Designing an antibody Fv against a MoaD/ThiS family protein from Hellea

Target sequence: MITILFFGNLGDIFPTMEISLPPSVITIEDLTLWLSENMFISEKTLLKKGNRISINKNIITGNVSLKDGDEIAFMSPLSGG

Starting VH and VL, each numbered sequentially: VH: QVQLKQSGAELVRPGASVKLSCKASGYTFTDYYTNWLKKRPGQGLEWIARIRPDSGRTYYNENFKDKATLTAEKSSSNVYMQLSSLTSEDSAVYFCARAMEIENIIIDGLLGVWGTGTTVTVSS VL: DIVMTQSQKFMSTSGGDRVSITCKTSQNVVNYLAWFQQKPGQSPKLLIYSASNRHTGVSDRFTGSGSGTEFIFTISYAQSEDLADYFCHQYFQAPLTFGAGTKLELK

This is the structural model for those sequences.
């Protein structure tokens, strides 16, 4: 099981989900494509400039590997004040 | 204004193929998946497949992978769906649809923009 | 595939009454559930998304509720322009699936 969280504007649209880590998903990039294909969460929206990704509360850069039990958060910048 | 204009009605014979078109206007064509759906009388809509024109990336409903083929022509903002080996079960209204954008977030599965539909009639 | 079940194929109204339509799903779809209106010869029109959010310009007579596997769509004061087919749509996971619809008719 992995947990997927959404914050900022993304959190207003997409609720937290738990999924079994698919065998085809090894990295964060694999996850974004899988979410687009299977869960209709646009890879373009998740990877929009200014968005950040964390794994287990650590901000990541690059294509990091995933493991069972990981908590992945997609964070858009907050709008307004 | 955001529009999807679909080609006209088709009357075809069993075993033939037909190619339906969906012309997009009023938005950035390459930013959105275009979906195709089938509606038969007395039945719910069936999702066939979707394509994103910038990459050509497609996803098909397993039930339609041997029936339908999607292509996109970026220069004309057209998506096409070819239906092959037509039978009476393929007689339906076919819709193209685009994802909804809510607060600048595209929700790929939420089909908020629809074409007017193309009726395909397969007759002997 | 996630099966979407609308047990009522037809509903009748005499106007001004409250109409409620249920959509049950074979798997948990969280709140990834939309409601559409379709009138004869027209394209579907989105009314409700995320189970309970009205799409822009949709009358507040239309409401949605529920989560998980059971969802309810309600018209608080049915009017003649509400005579249509109403169907639910899940967009949680592929393939997209739809309810067979409930046709609202004049009594």
């Amino acid at each position: 099981m992995i947990t997927i969280l959404f914050f900022g504007n993304l959190g207003d649209i997409f609720p937290t989900m738990e999924i079994s880590l698919p065998p085809s998903v090894i990295t964060i990039e694999d996850l974004t494509l899988w979410l687009s294909e299977n869960m209709f969460i646009s890879e373009k929206t998740l990877l929009k400039k200014g968005n950040r990704i964390s794994i287990n509360k650590n901000i990541i850069t690059g294509n990091v590997s995933l493991k069972d039990g990981d908590e992945i958060a997609f964070m858009s910048p907050l709008s307004g004040g | 204004q955001v529009q999807l204009k679909q080609s006209g009605a088709e009357l075809v014979r069993p075993g033939a193929s037909v190619k339906l078109s969906c012309k997009a206007s009023g938005y950035t064509f390459t930013d959105y998946y275009t979906n195709w759906l089938k509606k038969r009388p007395g039945q719910g809509l069936e999702w066939i497949a979707r394509i994103r024109p910038d990459s050509g990336r497609t996803y098909y409903n397993e039930n339609f992978k041997d029936k339908a083929t999607l292509t996109a022509e970026k220069s004309s903002s057209n998506v096409y769906m070819q239906l092959s080996s037509l039978t009476s079960e393929d007689s339906a209204v076919y819709f193209c649809a685009r994802a909804m954008e809510i607060e600048n977030i595209i929700i790929d599965g939420l089909l908020g923009v629809w074409g007017t539909g193309t009726t395909v009639t397969v007759s002997s | 595939d996630i099966v979407m079940t609308q047990s009522q194929k037809f509903m009748s109204t005499s106007g001004g009454d409250r109409v409620s339509i249920t959509c049950k799903t074979s798997q948990n779809v969280v709140n990834y559930l939309a409601w559409f209106q379709q009138k004869p010869g027209q394209s579907p029109k989105l009314l409700i998304y995320s189970a309970s959010n009205r799409h822009t310009g949709v009358s507040d007579r239309f409401t949605g509720s529920g989560s998980g596997t059971e969802f309810i769509f309600t018209i608080s004061y049915a009017q003649s322009e509400d005579l249509a087919d109403y169907f639910c749509h899940q967009y949680f996971q592929a393939p997209l699936t739809f309810g067979a619809g409930t046709k609202l008719e004049l009594k």

Every structure and outcome here is a computational prediction, not a laboratory measurement.

Trial 1. VL Gln93, in CDR-L3, only grazes target Asn38, Met39 and Phe40. Would the binder bind better or worse after Gln93Ile? Result: Neither; predicted binding is similar, and the starting design remains the parent sequence. Isoleucine packs against Met39, and VH Glu103 no longer sits close to target Asp12, but these changes apparently count for little.

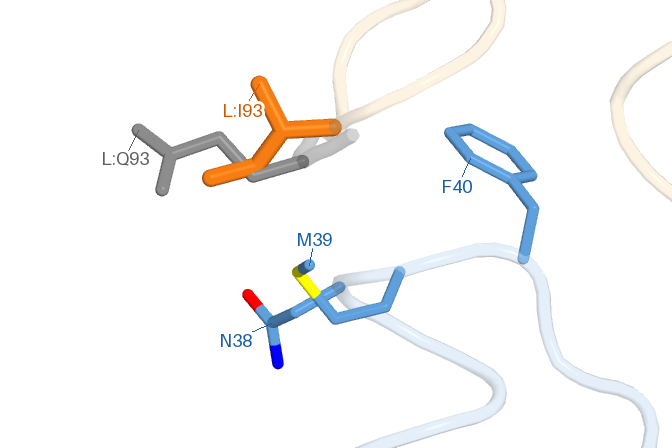
VL Gln93Ile beside target Asn38, Met39 and Phe40, with the old side chain gray, the new one orange and target residues blue. Each close-up shows one of several predicted models, with close polar atoms joined by dashes; a bond that most other predictions lack is treated as absent in the text.

Trial 2. VL Tyr32, in CDR-L1, rests on target Phe14 and Pro15. Is complex formation favoured or disfavoured by Tyr32Phe? Result: Neither, by prediction, so tyrosine stays. Phenylalanine keeps both contacts, suggesting that the hydroxyl adds little at this nonpolar patch.

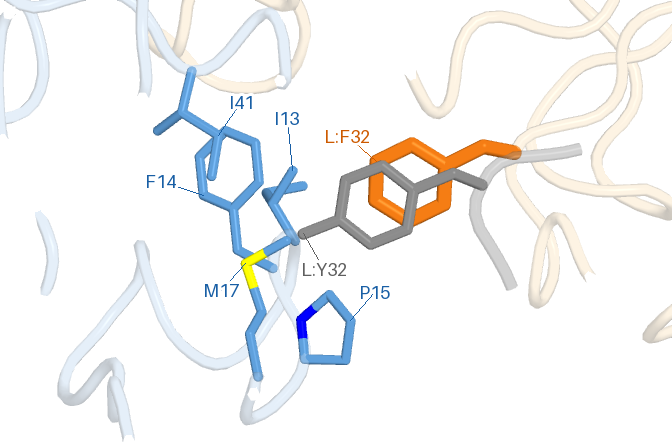
VL Tyr32Phe with target Ile13, Phe14 and Pro15.

Trial 3. In CDR-H3, VH Ile102 brushes target Ile13, VH Glu103 lies near the like-charged target Asp12, and VH Gly109 just reaches target Phe40. What happens to binding with Ile102Tyr/Glu103Asn/Gly109Met? Result: Predicted binding deteriorates sharply, and the set is dropped. The complex cannot be modelled reliably. Two bulkier side chains may disturb the loop, but no single mutation can be blamed.

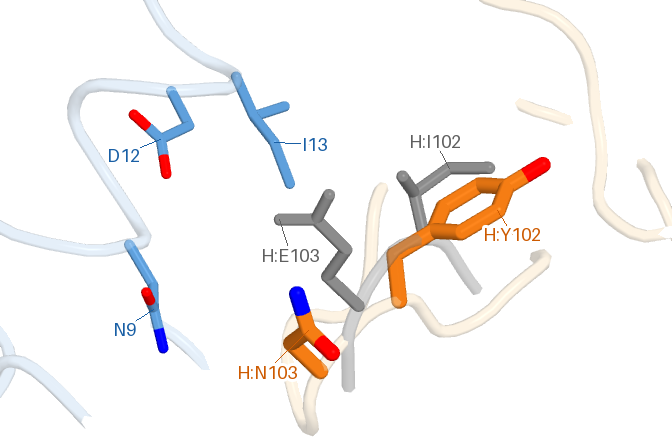
VH Ile102Tyr/Glu103Asn with target Asn9, Asp12 and Ile13.

Trial 4. VH Tyr59, in CDR-H2, lies against target Glu37. Is the Tyr59His variant a weaker or stronger partner? Result: Apparently neither in the model, and the parent sequence stands. Histidine keeps the contact, while VH Trp47 meets target Phe40 and VH Arg50 gains a hydrogen bond to target Ser36. Either ring seems to serve.

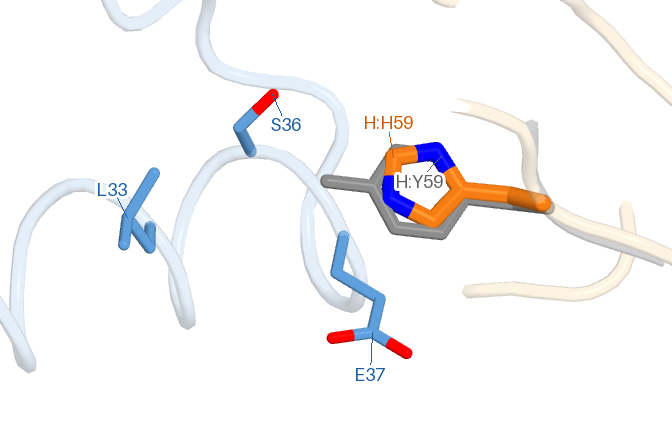
VH Tyr59His with target Leu33, Ser36 and Glu37.

Trial 5. VH Arg52, in CDR-H2, forms a salt bridge with target Glu43. Is it true that Arg52Leu alters binding, and if so, which way? Result: Yes, stronger binding is predicted, and this becomes the parent sequence. Leucine gives up the salt bridge and packs on target Lys44, while VH Asp108 gains a hydrogen bond to the backbone of target Ser42. Lysine's hydrocarbon stem may suit leucine better than another positive charge, and VH Arg57 is still available to pair with Glu43.

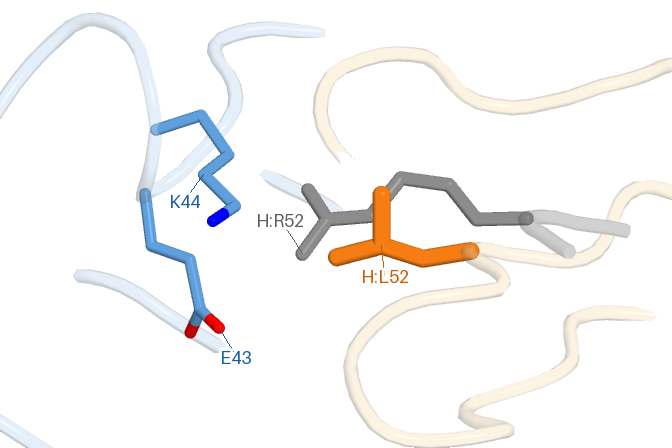
VH Arg52Leu with target Glu43 and Lys44.

Trial 6. VH Gly109 makes only glancing contact with target Phe40. How does Gly109Ile affect recognition of the target? Result: Predicted recognition suffers, so glycine stays. Isoleucine packs on Phe40, but VL Phe92 loses target Met39 and VL Ala94 loses its backbone hydrogen bond with target Asn38. The added bulk may push this target segment away from CDR-L3.

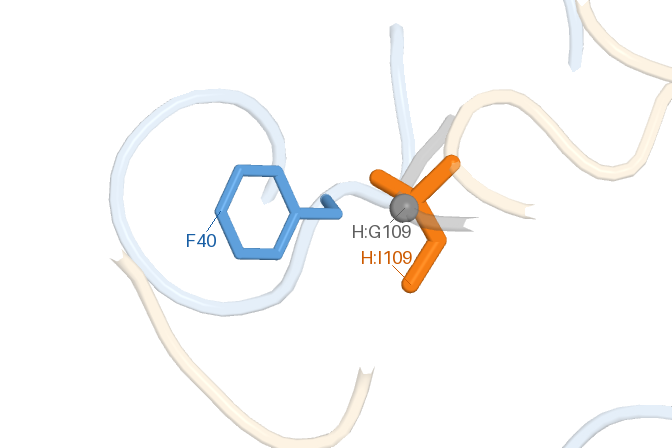
VH Gly109Ile with target Phe40.

Trial 7. VH Tyr33, in CDR-H1, hydrogen-bonds to target Ser36. VH Asp108 contacts target Phe40 and Ser42, bonding to the latter's backbone, and VH Gly109 skims Phe40. Would binding be better or worse after Tyr33Gly/Asp108Ile/Gly109Ala? Result: Far worse, the prediction says, and none is kept. No dependable binding arrangement emerges. Losing a ring, a polar anchor and glycine's flexibility could each contribute.

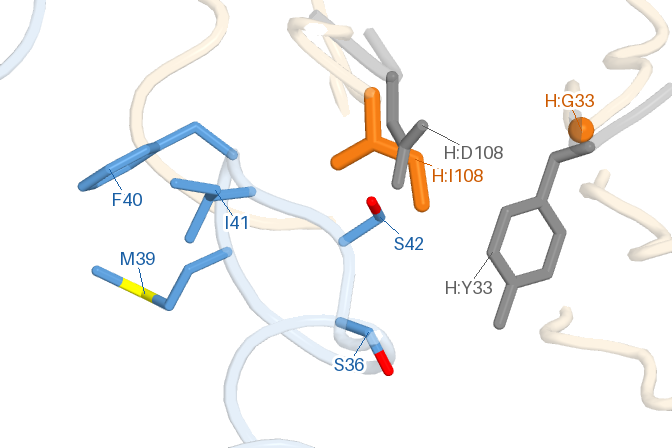
VH Tyr33Gly/Asp108Ile with target Ser36, Phe40 and Ser42.

Trial 8. VH Ile105, in CDR-H3, nestles against target Asn9, Leu10, Ile13 and Phe14. Is complex formation favoured or disfavoured by Ile105Val? Result: Favoured in the model, and valine joins the parent sequence. It keeps these contacts, while VH Glu101 gains a salt bridge with target Lys48 and the VH Glu103 backbone bonds to Asn9. A smaller hydrophobic side chain may let the loop settle closer.

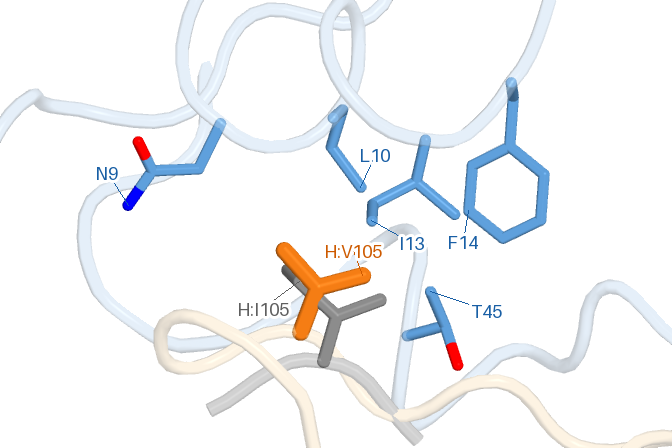
VH Ile105Val with target Asn9, Leu10, Ile13 and Phe14.

Trial 9. VH Glu103 bonds through its backbone to target Asn9, with its charge near target Asp12. What happens to binding with Glu103Arg? Result: Predicted binding stays level, and the mutation is not adopted. The backbone bond survives and the like-charge pairing disappears, but no salt bridge forms. Charge here seems to matter little.

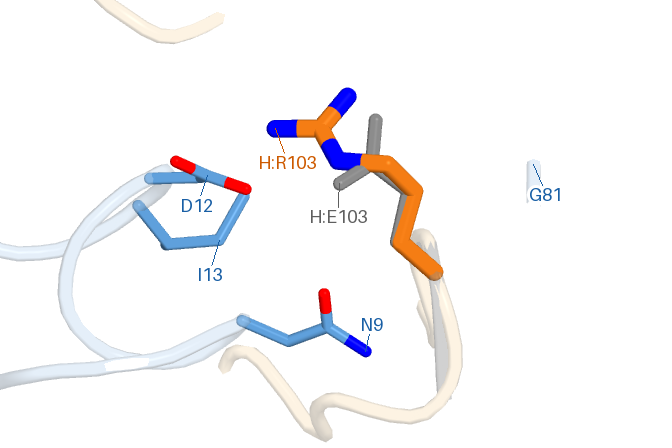
VH Glu103Arg with target Asn9, Asp12 and Ile13.

Trial 10. VH Tyr59 lies on target Ser36 and Glu37, VH Asp108 touches target Phe40 and hydrogen-bonds to target Ser42 and Thr45, and VL Leu96 in CDR-L3 contacts Phe40. Is VH Tyr59Asn/Asp108Thr with VL Leu96Val a weaker or stronger partner? Result: Much weaker, as modelled, so the parent sequence stands. Asn59 hardly reaches Glu37, Thr108 bonds to the Phe40 backbone instead of Ser42 and Thr45, and Val96 still meets Phe40. VH Trp47 and Arg50 lose their packing on Phe40. Loosening around that ring may outweigh gains such as a salt bridge from VH Arg57 to Glu37, though the mutations cannot be separated.

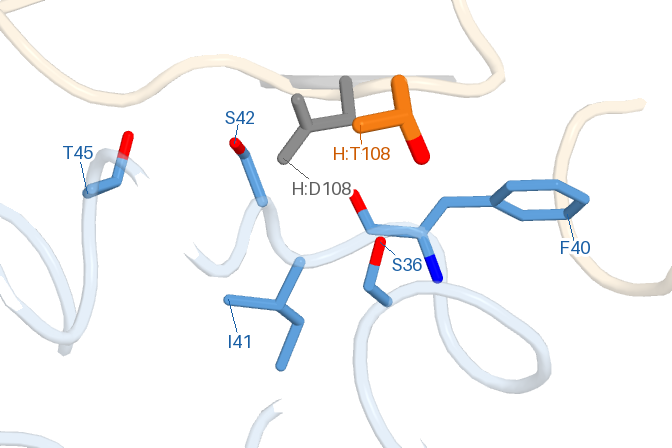
VH Asp108Thr with target Phe40, Ser42 and Thr45.

Trial 11. VL Tyr91, in CDR-L3, is at the fringe of target Met39 and Phe40. Is it true that Tyr91Phe alters binding, and if so, which way? Result: No, predicted binding is comparable, and tyrosine stays. Phenylalanine is just as peripheral, so the hydroxyl probably offers the target little.

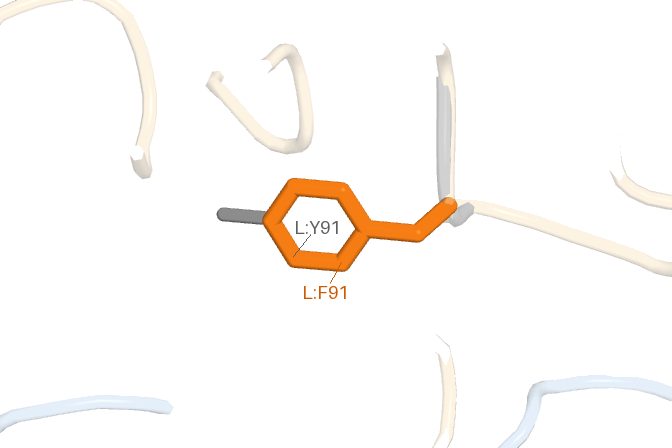
VL Tyr91Phe, with no target residue near enough to be drawn.

Trial 12. VH Gly109 still only skims target Phe40. How does Gly109Ile affect recognition now that the parent sequence has VH Val105? Result: Predicted recognition suffers greatly, and glycine is retained. Isoleucine again packs on Phe40, and VL Ala94 again loses its bond with target Asn38. VH Asp108 also loses target Thr45, and VL Tyr32 loses target Phe14. Crowding seems the likeliest cause.

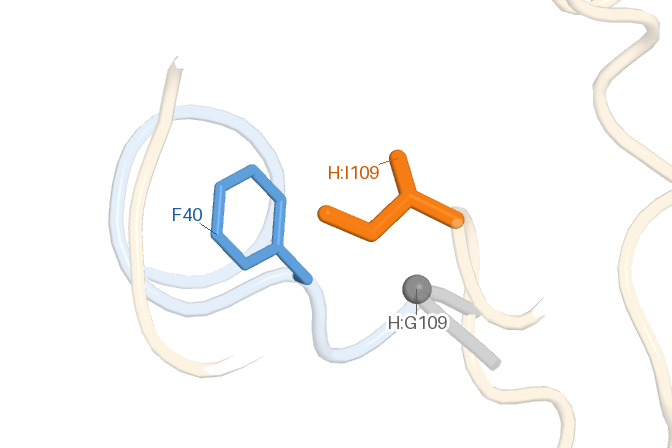
VH Gly109Ile with target Phe40.

Trial 13. VH Tyr33 contacts target Ser42 and hydrogen-bonds to target Glu43, VH Glu103 bonds to target Asn9 near Asp12, and VL Tyr32 covers target Phe14 and Pro15. Would binding be better or worse after VH Tyr33Phe/Glu103Gly with VL Tyr32Leu? Result: Better, by prediction, and all three enter the parent sequence. Each new residue touches the target only lightly. VH Tyr59 gains a hydrogen bond to target Ser36 as VH Arg50 loses one, and VL Val30 gains contact with Pro15. The contacts do not clearly explain the improvement or single out one mutation.

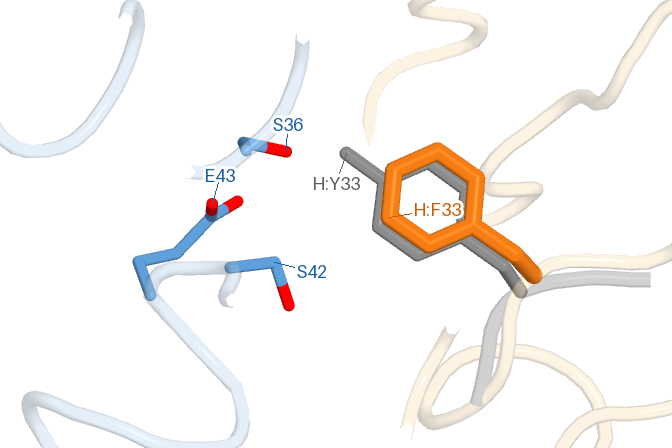
VH Tyr33Phe with target Ser36, Ser42 and Glu43.

Trial 14. VL Gln93 now packs against target Met39. Is complex formation favoured or disfavoured by Gln93Met? Result: Neither; no clear change is predicted, and glutamine stays. Methionine makes the same contact, while VH Arg57 slips off target Leu33. As with isoleucine, a more hydrophobic residue seems to add nothing here.

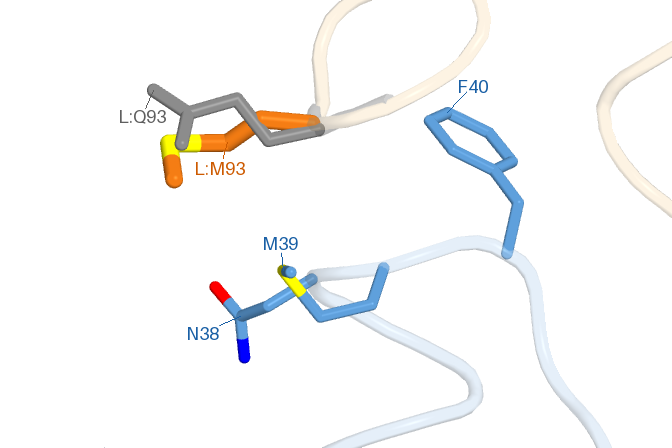
VL Gln93Met with target Asn38, Met39 and Phe40.

Trial 15. VH Asp31, in CDR-H1, forms a salt bridge with target Lys44, VH Tyr59 engages target Ser36 and Glu37, and VH Ile102 grazes target Ile13. What happens to binding with Asp31Glu/Tyr59Arg/Ile102Phe? Result: Predicted binding deteriorates, and the set is discarded. Arg59 bonds to the Glu37 backbone and Phe102 packs on Ile13, but Glu31 scarcely reaches Lys44. VH Leu52 also loses Lys44, and VH Glu101 and Asn104 lose target Lys48. A poorer hold on both lysines may be responsible, though no mutation is isolated.

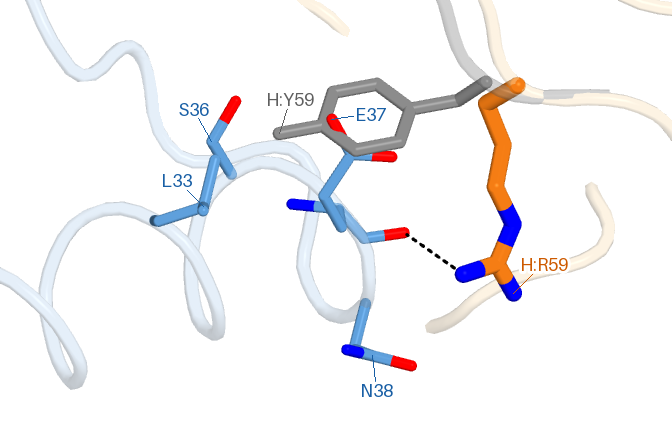
VH Tyr59Arg with target Ser36, Glu37 and Asn38.

Trial 16. VL Leu96 sits against target Phe40. Is the Leu96Arg variant a weaker or stronger partner? Result: Neither, as far as the model shows, so leucine stays. Arginine still packs on Phe40, perhaps using its hydrocarbon stem in leucine's place. New contacts from VH Arg50 to target Glu37 and from VL Leu32 to target Pro15 bring no evident benefit.

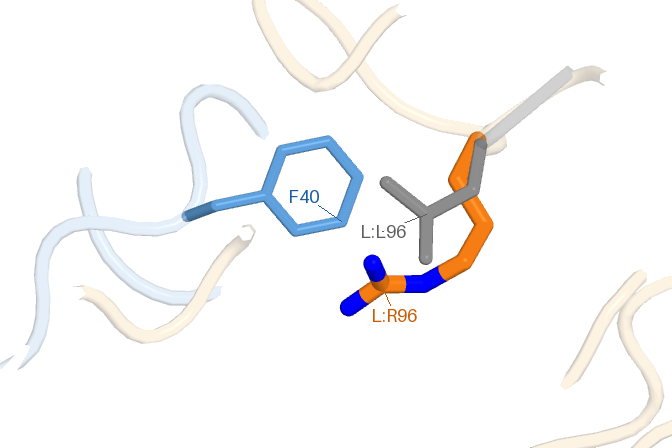
VL Leu96Arg with target Phe40.

The best design carries VH Tyr33Phe/Arg52Leu/Glu103Gly/Ile105Val and VL Tyr32Leu. Its interface is modelled with confidence, and it is predicted to bind far better than the starting design.

Final sequences: VH: QVQLKQSGAELVRPGASVKLSCKASGYTFTDYFTNWLKKRPGQGLEWIARILPDSGRTYYNENFKDKATLTAEKSSSNVYMQLSSLTSEDSAVYFCARAMEIGNVIIDGLLGVWGTGTTVTVSS VL: DIVMTQSQKFMSTSGGDRVSITCKTSQNVVNLLAWFQQKPGQSPKLLIYSASNRHTGVSDRFTGSGSGTEFIFTISYAQSEDLADYFCHQYFQAPLTFGAGTKLELK

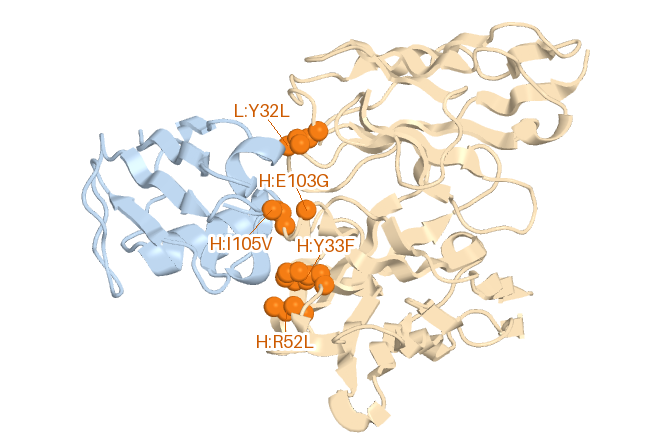
The final complex, with the target pale blue, the binder pale orange and side chains that differ from the start as orange spheres.

The predictions favour a binder that surrounds target Phe40 without crowding it, using VH Arg50 and Asp108 and VL Ala94 and Leu96. VL Phe92 lies on neighbouring target Met39, and the Ala94 backbone bonds to target Asn38. The patch at target Leu10, Ile13 and Phe14 suits aliphatic side chains at VH 105 and 107, with valine preferred to isoleucine at 105.

Around target Lys44, the predictions favour leucine over arginine at VH 52, alongside the acidic VH Asp31 and Asp54. VH Glu101 pairs with target Lys48, and VH Arg57 with target Glu43. A ring at VH 59 and aspartate at VH 108, which bonds to target Ser42, look worth keeping, although the evidence against other residues there comes only from combined mutations.

The clearest thing to avoid is bulk at VH 109, where every variant lacking glycine fares worse. VL 91, 93 and 96 tolerate the single substitutions tried but show no predicted gain from them.